Designing a minibinder against a weevil alpha-crystallin B chain-like protein

A surface that mixes oily and charged side chains poses a chemical dilemma: covering it removes water from both, and a buried charge that finds no partner is costly. Our target, alpha-crystallin B chain-like isoform X3 from Curculionidae, presents such a mixture across helices, strands and loops. All structures and binding outcomes here are computed predictions, not experimental measurements.

Target sequence, possibly one domain of the protein: MGFVKSFTSKVLAVARCRCFAHDQCFKNARRMLEESGINWEDELLELNQSYSVFGTSVMDNVFFYQDRFEILVDARGFKPEEIKCTVTPRSVEVLAQTENQIENAQRRMTLTRQYVLPKNASPENGTCCLSNEGIFLVTAPWA

Starting binder, 65 residues: MKKKFTNEQREALFTFFFFFRRIEFAIEQGKKFKISEEQYQEYIKIFKKSEAILKIFLKLIKENQ

Structure prediction before any mutation:
Amino acid sequence: MGFVKSFTSKVLAVARCRCFAHDQCFKNARRMLEESGINWEDELLELNQSYSVFGTSVMDNVFFYQDRFEILVDARGFKPEEIKCTVTPRSVEVLAQTENQIENAQRRMTLTRQYVLPKNASPENGTCCLSNEGIFLVTAPWA
Amino acid sequence: MKKKFTNEQREALFTFFFFFRRIEFAIEQGKKFKISEEQYQEYIKIFKKSEAILKIFLKLIKENQ
């Protein structure tokens, strides 16, 4: 078995993306929130910046569309530079770690997610981004 | 009496957007992934109810702040 290695991994560049709540499907919800008079978008940003809860995996979404897959991860509290998304032909791994100094205290949060994908996925051709609300999206077309 | 959410209300708002995007995507893509017409209509009903629940939620927040 010696030195046989399966090095097909790739690190995706993490971009910042538009607010998740600005999706067209939320048009009516946004209007209701605007009518409330509360700056709801700032409230989501405030939660994201101060978020310190670990291990919120129950919120993950994996969608198989006709032309692509999407993985949505609750990554509140992290910045794009703190997230590493590594892909292989069969998998997506999301690792995040933050080191913040607040009031002379070190705050650390970690997030680890791993997804096994069908054979027809091509995550190496994918992209990923972190929304302003703290939602991390990984997506790629099918092969 | 400032119009600010508590952290519990902020969490609920985040969960709303995260949860209902899941439903909205399922509705928009459902026929392409061959879910039954009955199941598709059920998802539409859930989405409409969820928007109505958001409206009630926002009204209650305003009345209790």

Each design is built from the best one so far, the incumbent, and compared with it. The first incumbent is the starting binder, which cannot be placed on the target with confidence. Substitutions are always in the binder and lie in its first helix unless stated otherwise.

1. E11D leaves the ranking essentially unchanged. Aspartate keeps the negative charge on a shorter side chain and is modelled in a salt bridge with target R76. That ion pair brings no evident advantage, so the starting binder remains the incumbent.

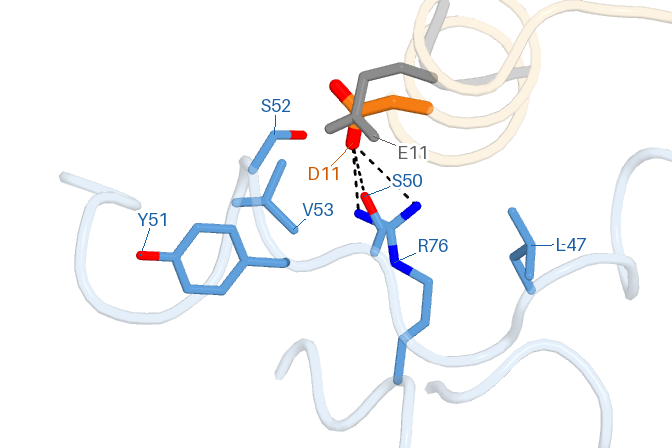
E11D near target R76, L47 and Y51, with the old side chain gray, the new one orange and target residues blue. Here and below, any dashes link polar atoms that lie close in one sampled model; only those that persist from model to model count as bonds in the text.

2. F14E+E24V ranks lower. One substitution trades an aromatic ring for a charge, and the other trades a charge for a small branched hydrocarbon. Neither this design nor the incumbent has a reliable pose, so contacts cannot explain the result or apportion it. Both substitutions are dropped.

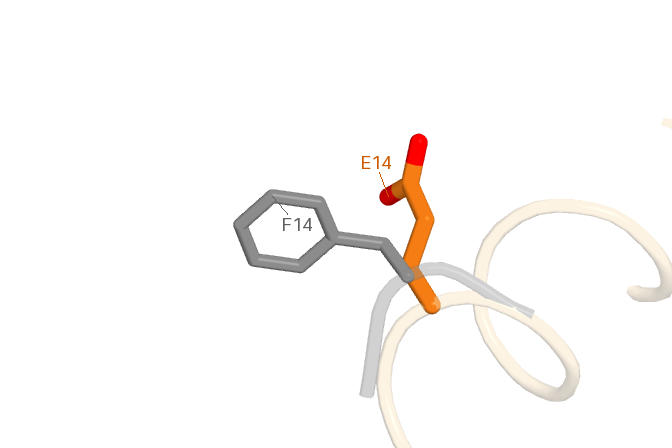
F14E, with the old binder laid onto the new pose and no target residue close enough to draw.

3. With A26I, predicted affinity holds about level. Isoleucine adds hydrophobic bulk but makes no consistent contact with the target, which may be why it matters so little. The incumbent keeps its alanine.

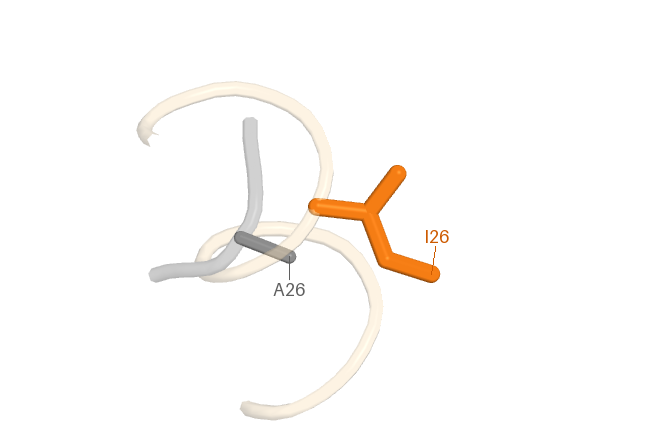
A26I, with no target residue near enough to be shown.

4. E11Q+E24Q gives a predicted gain. Two carboxylates become neutral amides, and a defined pose emerges: binder Q11 hydrogen-bonds to target R76 and the backbone of target T56, while binder Q24 rests against target C25. Amides can donate hydrogen bonds and are cheaper to desolvate than carboxylates, which may help, though neither substitution can be credited alone. The pair enters the new incumbent.

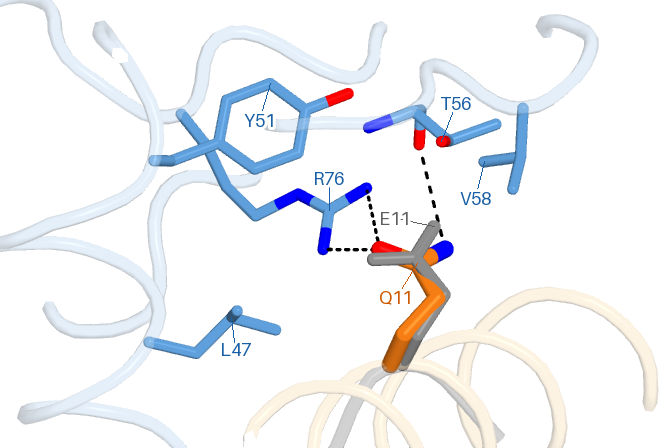
E11Q among target L47, Y51, T56, V58 and R76.

5. F17R makes predicted affinity fall sharply. In the incumbent, binder F17 nestles among target A21, F26, L33 and L44; with arginine there, the pose becomes uncertain. None of those neighbours can compensate a charge, so the position probably requires a nonpolar occupant. F17 stays.

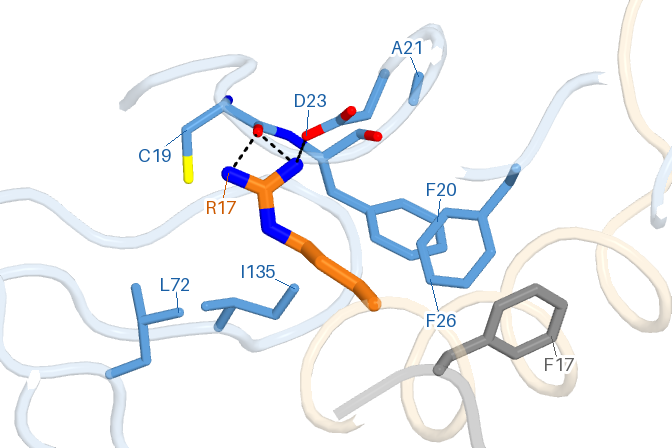
F17R with target F20, A21, D23 and F26 among the surrounding residues.

6. R21S is inferior by the score. Binder R21 does two jobs, lying against target F20, F63 and L72 while forming salt bridges with target D23 and E70. Serine has neither the reach nor the charge, a likely reason that the model no longer settles on a pose. Arginine is retained.

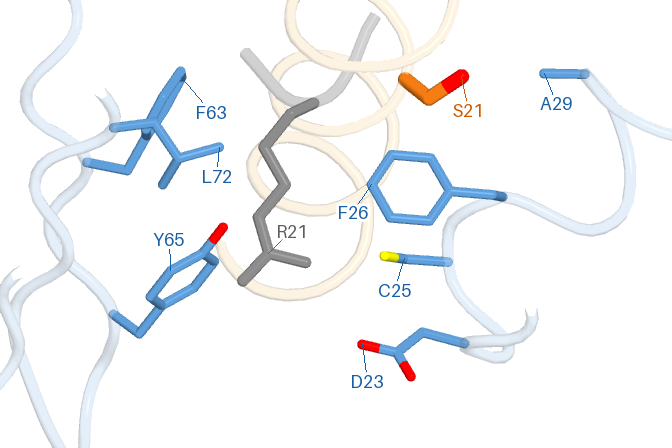
R21S with target D23, F26, F63, Y65 and L72.

7. F18L produces no clear predicted change. Binder F18 contacts target V58, N61, L72, V73 and I135, and makes a backbone hydrogen bond to N61. Leucine keeps only V58 and I135 from that set but adds target F20. A smaller hydrophobic group apparently suffices here, although without a gain the incumbent keeps F18.

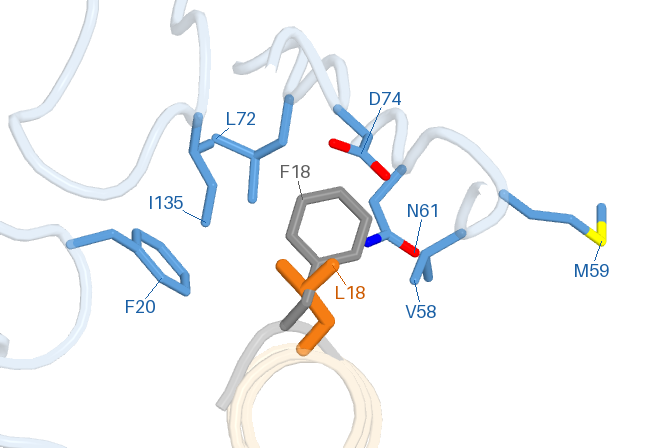
F18L beside target F20, V58, N61, L72 and I135.

8. For R22E, predicted affinity decreases. Binder R22 lies against target N61 and hydrogen-bonds both to it and to the backbone of target D60; the glutamate design has no dependable pose. Reversing the charge removes hydrogen-bond donors and could create repulsion from D60. The substitution is discarded.

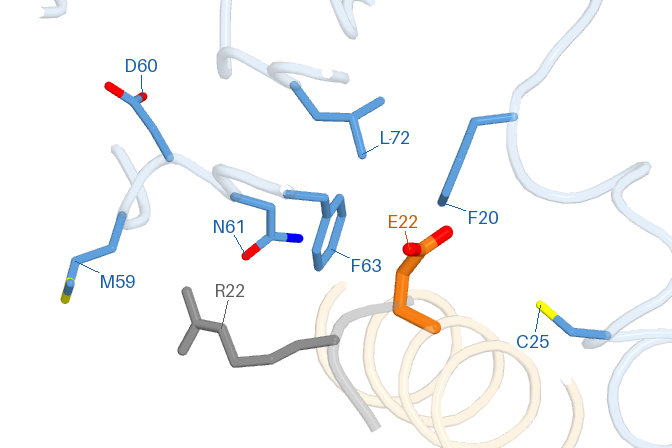
R22E laid onto the earlier design's pose, near target D60, N61 and F63.

9. F16Q brings a large predicted loss. Binder F16 touches only target A29, yet with glutamine the binder can no longer be placed reliably. So modest a contact does not account for the size of the effect. The ring might also support the binder's own fold, but that is conjecture. F16 is kept.

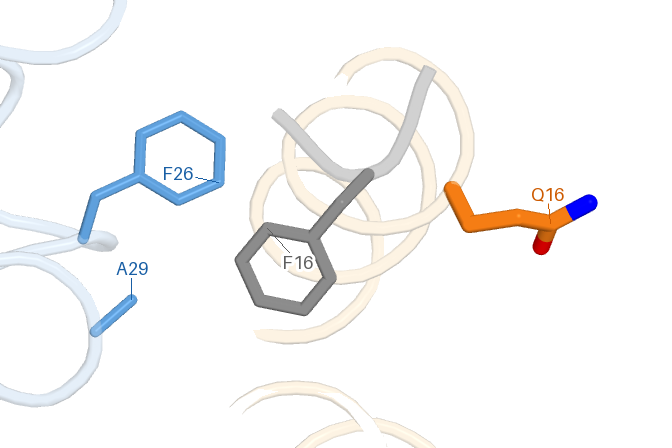
F16Q laid onto the earlier design's pose, beside target F26 and A29.

10. F14H ranks below the incumbent. Binder F14 fits against target L44, V58 and I135, and also against the charged D74, R76 and E133. Histidine might seem suited to such mixed company, but the pose becomes doubtful. Its smaller, more polar ring probably covers the hydrophobic part less well, and phenylalanine stays.

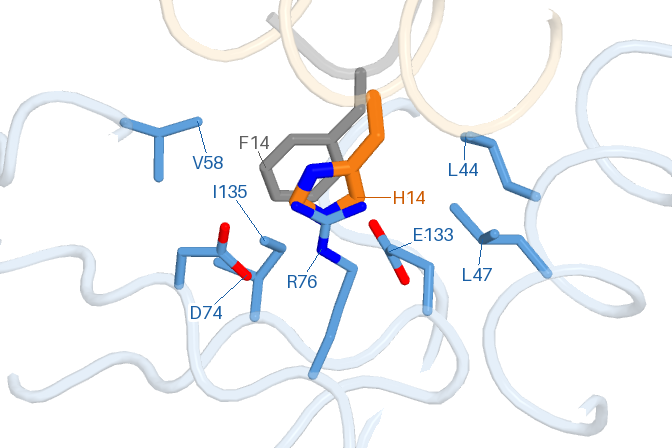
F14H surrounded by target L44, L47, V58, D74, R76, E133 and I135.

11. Q11F is level with the incumbent by the score. Glutamine's hydrogen bonds to target T56 and R76 give way to packing against target L47, S57 and R76. Elsewhere, binder F14 gains target L47, binder R21 loses target L72, and binder R22 loses its bond to the target D60 backbone. These changes seem to cancel, suggesting that Q11's hydrogen bonds are replaceable. Q11 nevertheless remains.

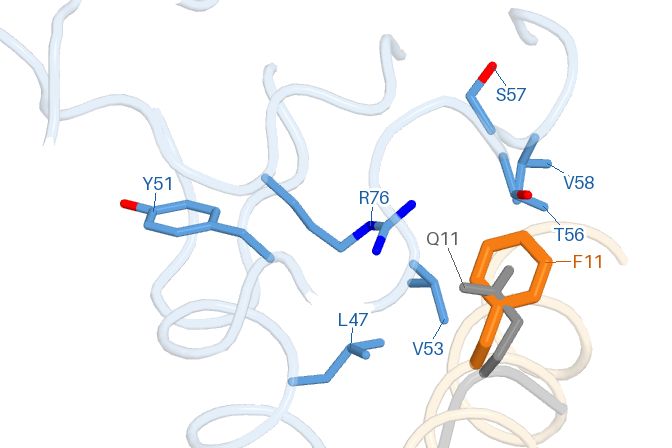
Q11F near target L47, T56, S57 and R76.

12. R22N+F25Y ranks about the same. Binder position 22 gives up its hydrogen bonds to target D60 and N61 and instead touches target F63, while the ring at binder position 25 leaves F63 but stays on target Y65. Binder F14 and F18 both lose target V58, and F14 also loses target L44. A neutral total can hide opposing effects, so neither substitution is shown to be harmless. Neither is adopted here.

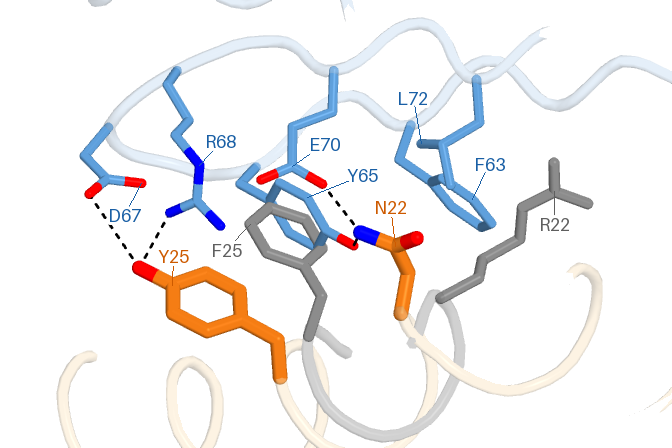
R22N+F25Y near target F63, Y65 and E70, with the old binder laid onto the new pose.

13. With Q24Y, predicted affinity rises. Tyrosine lies against target C25 as glutamine does, but offers a broad ring to the sulfur-bearing side chain. Binder F16 gains target F26 and binder Q29 gains target Y65, while binder F14 and F18 lose target V58 and F14 loses target L44. The benefit could come from the ring or from this shift in seating. Y24 joins Q11 in the new incumbent.

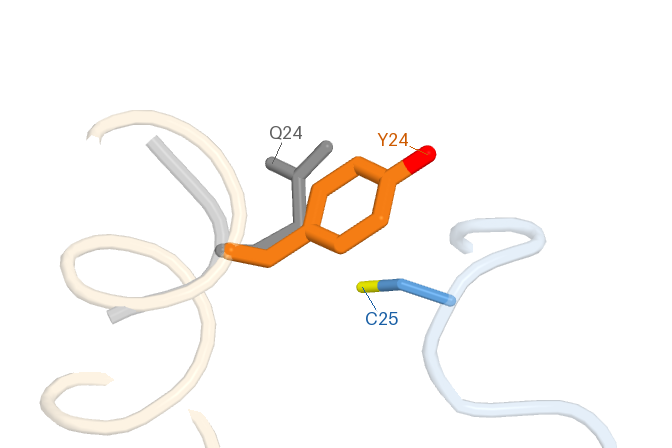
Q24Y next to target C25.

14. R21K+F33S ranks far lower. In the incumbent, binder R21 contacts target F20 and F26 and pairs with target D23 and E70, while binder F33, in a loop, touches target Q66. The design keeps a positive charge but removes a ring, and yields no trustworthy pose. This comparison cannot separate the two substitutions, and both are set aside.

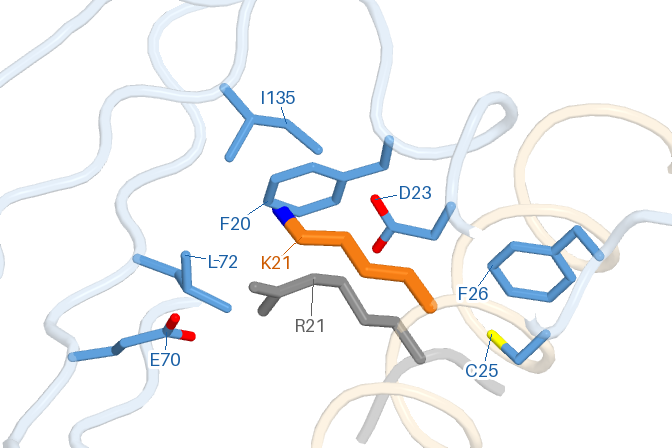
R21K laid onto the earlier design's pose, near target F20, D23, F26 and E70.

15. After F17Y, predicted affinity decreases steeply. Tyrosine adds only a hydroxyl to the binder ring that sits among target A21, F26, L33 and L44, yet confidence in the pose disappears. Together with design 5, this suggests a snug hydrophobic pocket with no room or partner for a polar group. The incumbent stands.

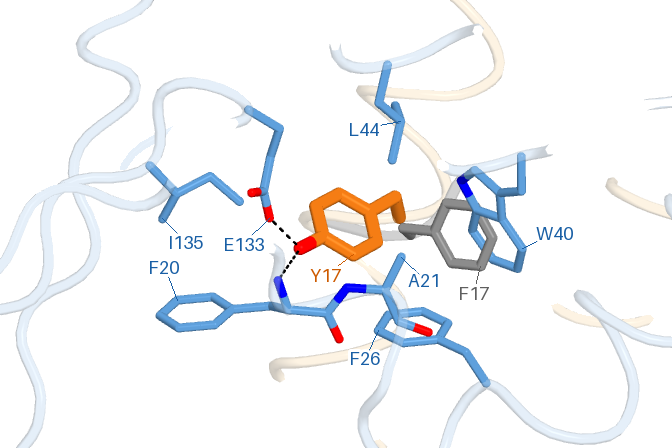
F17Y among target F20, A21, F26, W40 and L44.

16. R21K, taken alone, is a predicted loss. Lysine preserves the salt bridges to target D23 and E70 and the contact with target F20, exchanges target F26 for F63 and L72, and hydrogen-bonds to target Y65. Other contacts shift: binder F17 gains target F20 and W40, for instance, while binder F16 loses target F26. The contacts give no clear cause, though arginine's flat guanidinium may suit this aromatic setting better. The larger loss in design 14 suggests that F33S adds a cost there. R21 stays.

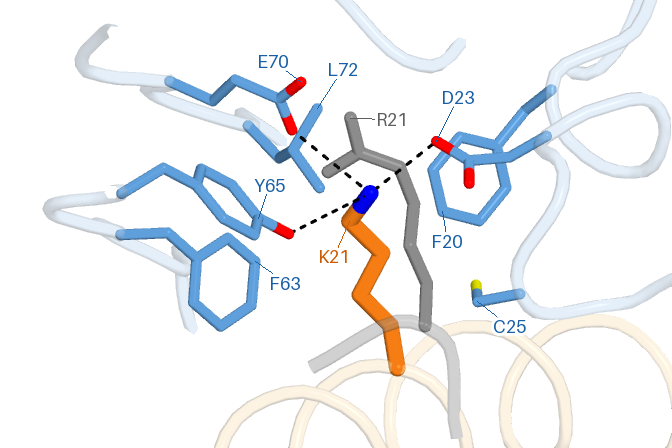
R21K with target F20, D23, F63, Y65, E70 and L72.

17. F25Y is far superior by the score. The ring stays on target Y65, gains target C25 and now hydrogen-bonds to target D23. Binder F18 adds target V73 and D74, although binder R21 nears the like-charged target R68 and binder F20, Q29 and F33 each lose a contact. A hydroxyl with an acceptor in reach plausibly explains the gain. Design 12 carries the same tyrosine without that bond or a gain, so its value may depend on R22, Y24 or both. The substitution is kept.

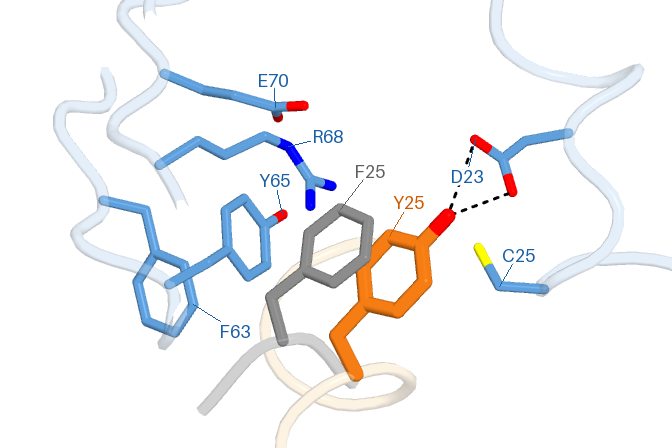
F25Y near target D23, C25 and Y65.

The best design overall is design 17, which differs from the start by E11Q+E24Y+F25Y. It ranks far higher than the starting binder, and its interface is predicted with confidence.

Final binder: MKKKFTNEQRQALFTFFFFFRRIYYAIEQGKKFKISEEQYQEYIKIFKKSEAILKIFLKLIKENQ

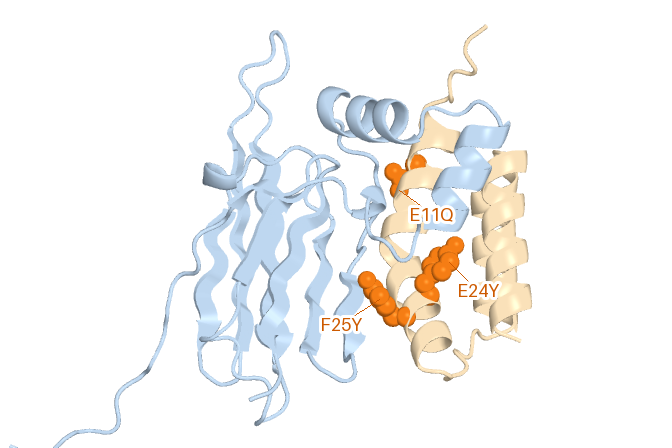
The whole final complex, with the target pale blue, the binder pale orange and side chains that differ from the start as orange spheres.

The predictions favor a binder whose first helix presents a hydrophobic face. Phenylalanine is preferred at binder position 17, against target A21, F26, L33 and L44; at 16, against target F26 and A29; and at 14, between target L44 and I135 and their charged neighbours. Binder position 18, on the target's strands, tolerates leucine as well. Binder F5, R10, L13, F19, I56 and K59 also contact the target, but their preferences are untested.

Around this core, the predictions favor long or aromatic side chains with polar tips. Binder R21 pairs with target D23 and E70, and binder R22 hydrogen-bonds to target N61. Tyrosine suits binder position 24, against target C25 and F26, and position 25, where it reaches target D23. Binder position 11, beside target R76, accepts glutamine or phenylalanine. On the computed evidence, avoid polar replacements at binder positions 14, 16 and 17, serine or even lysine at 21, and glutamate at 22.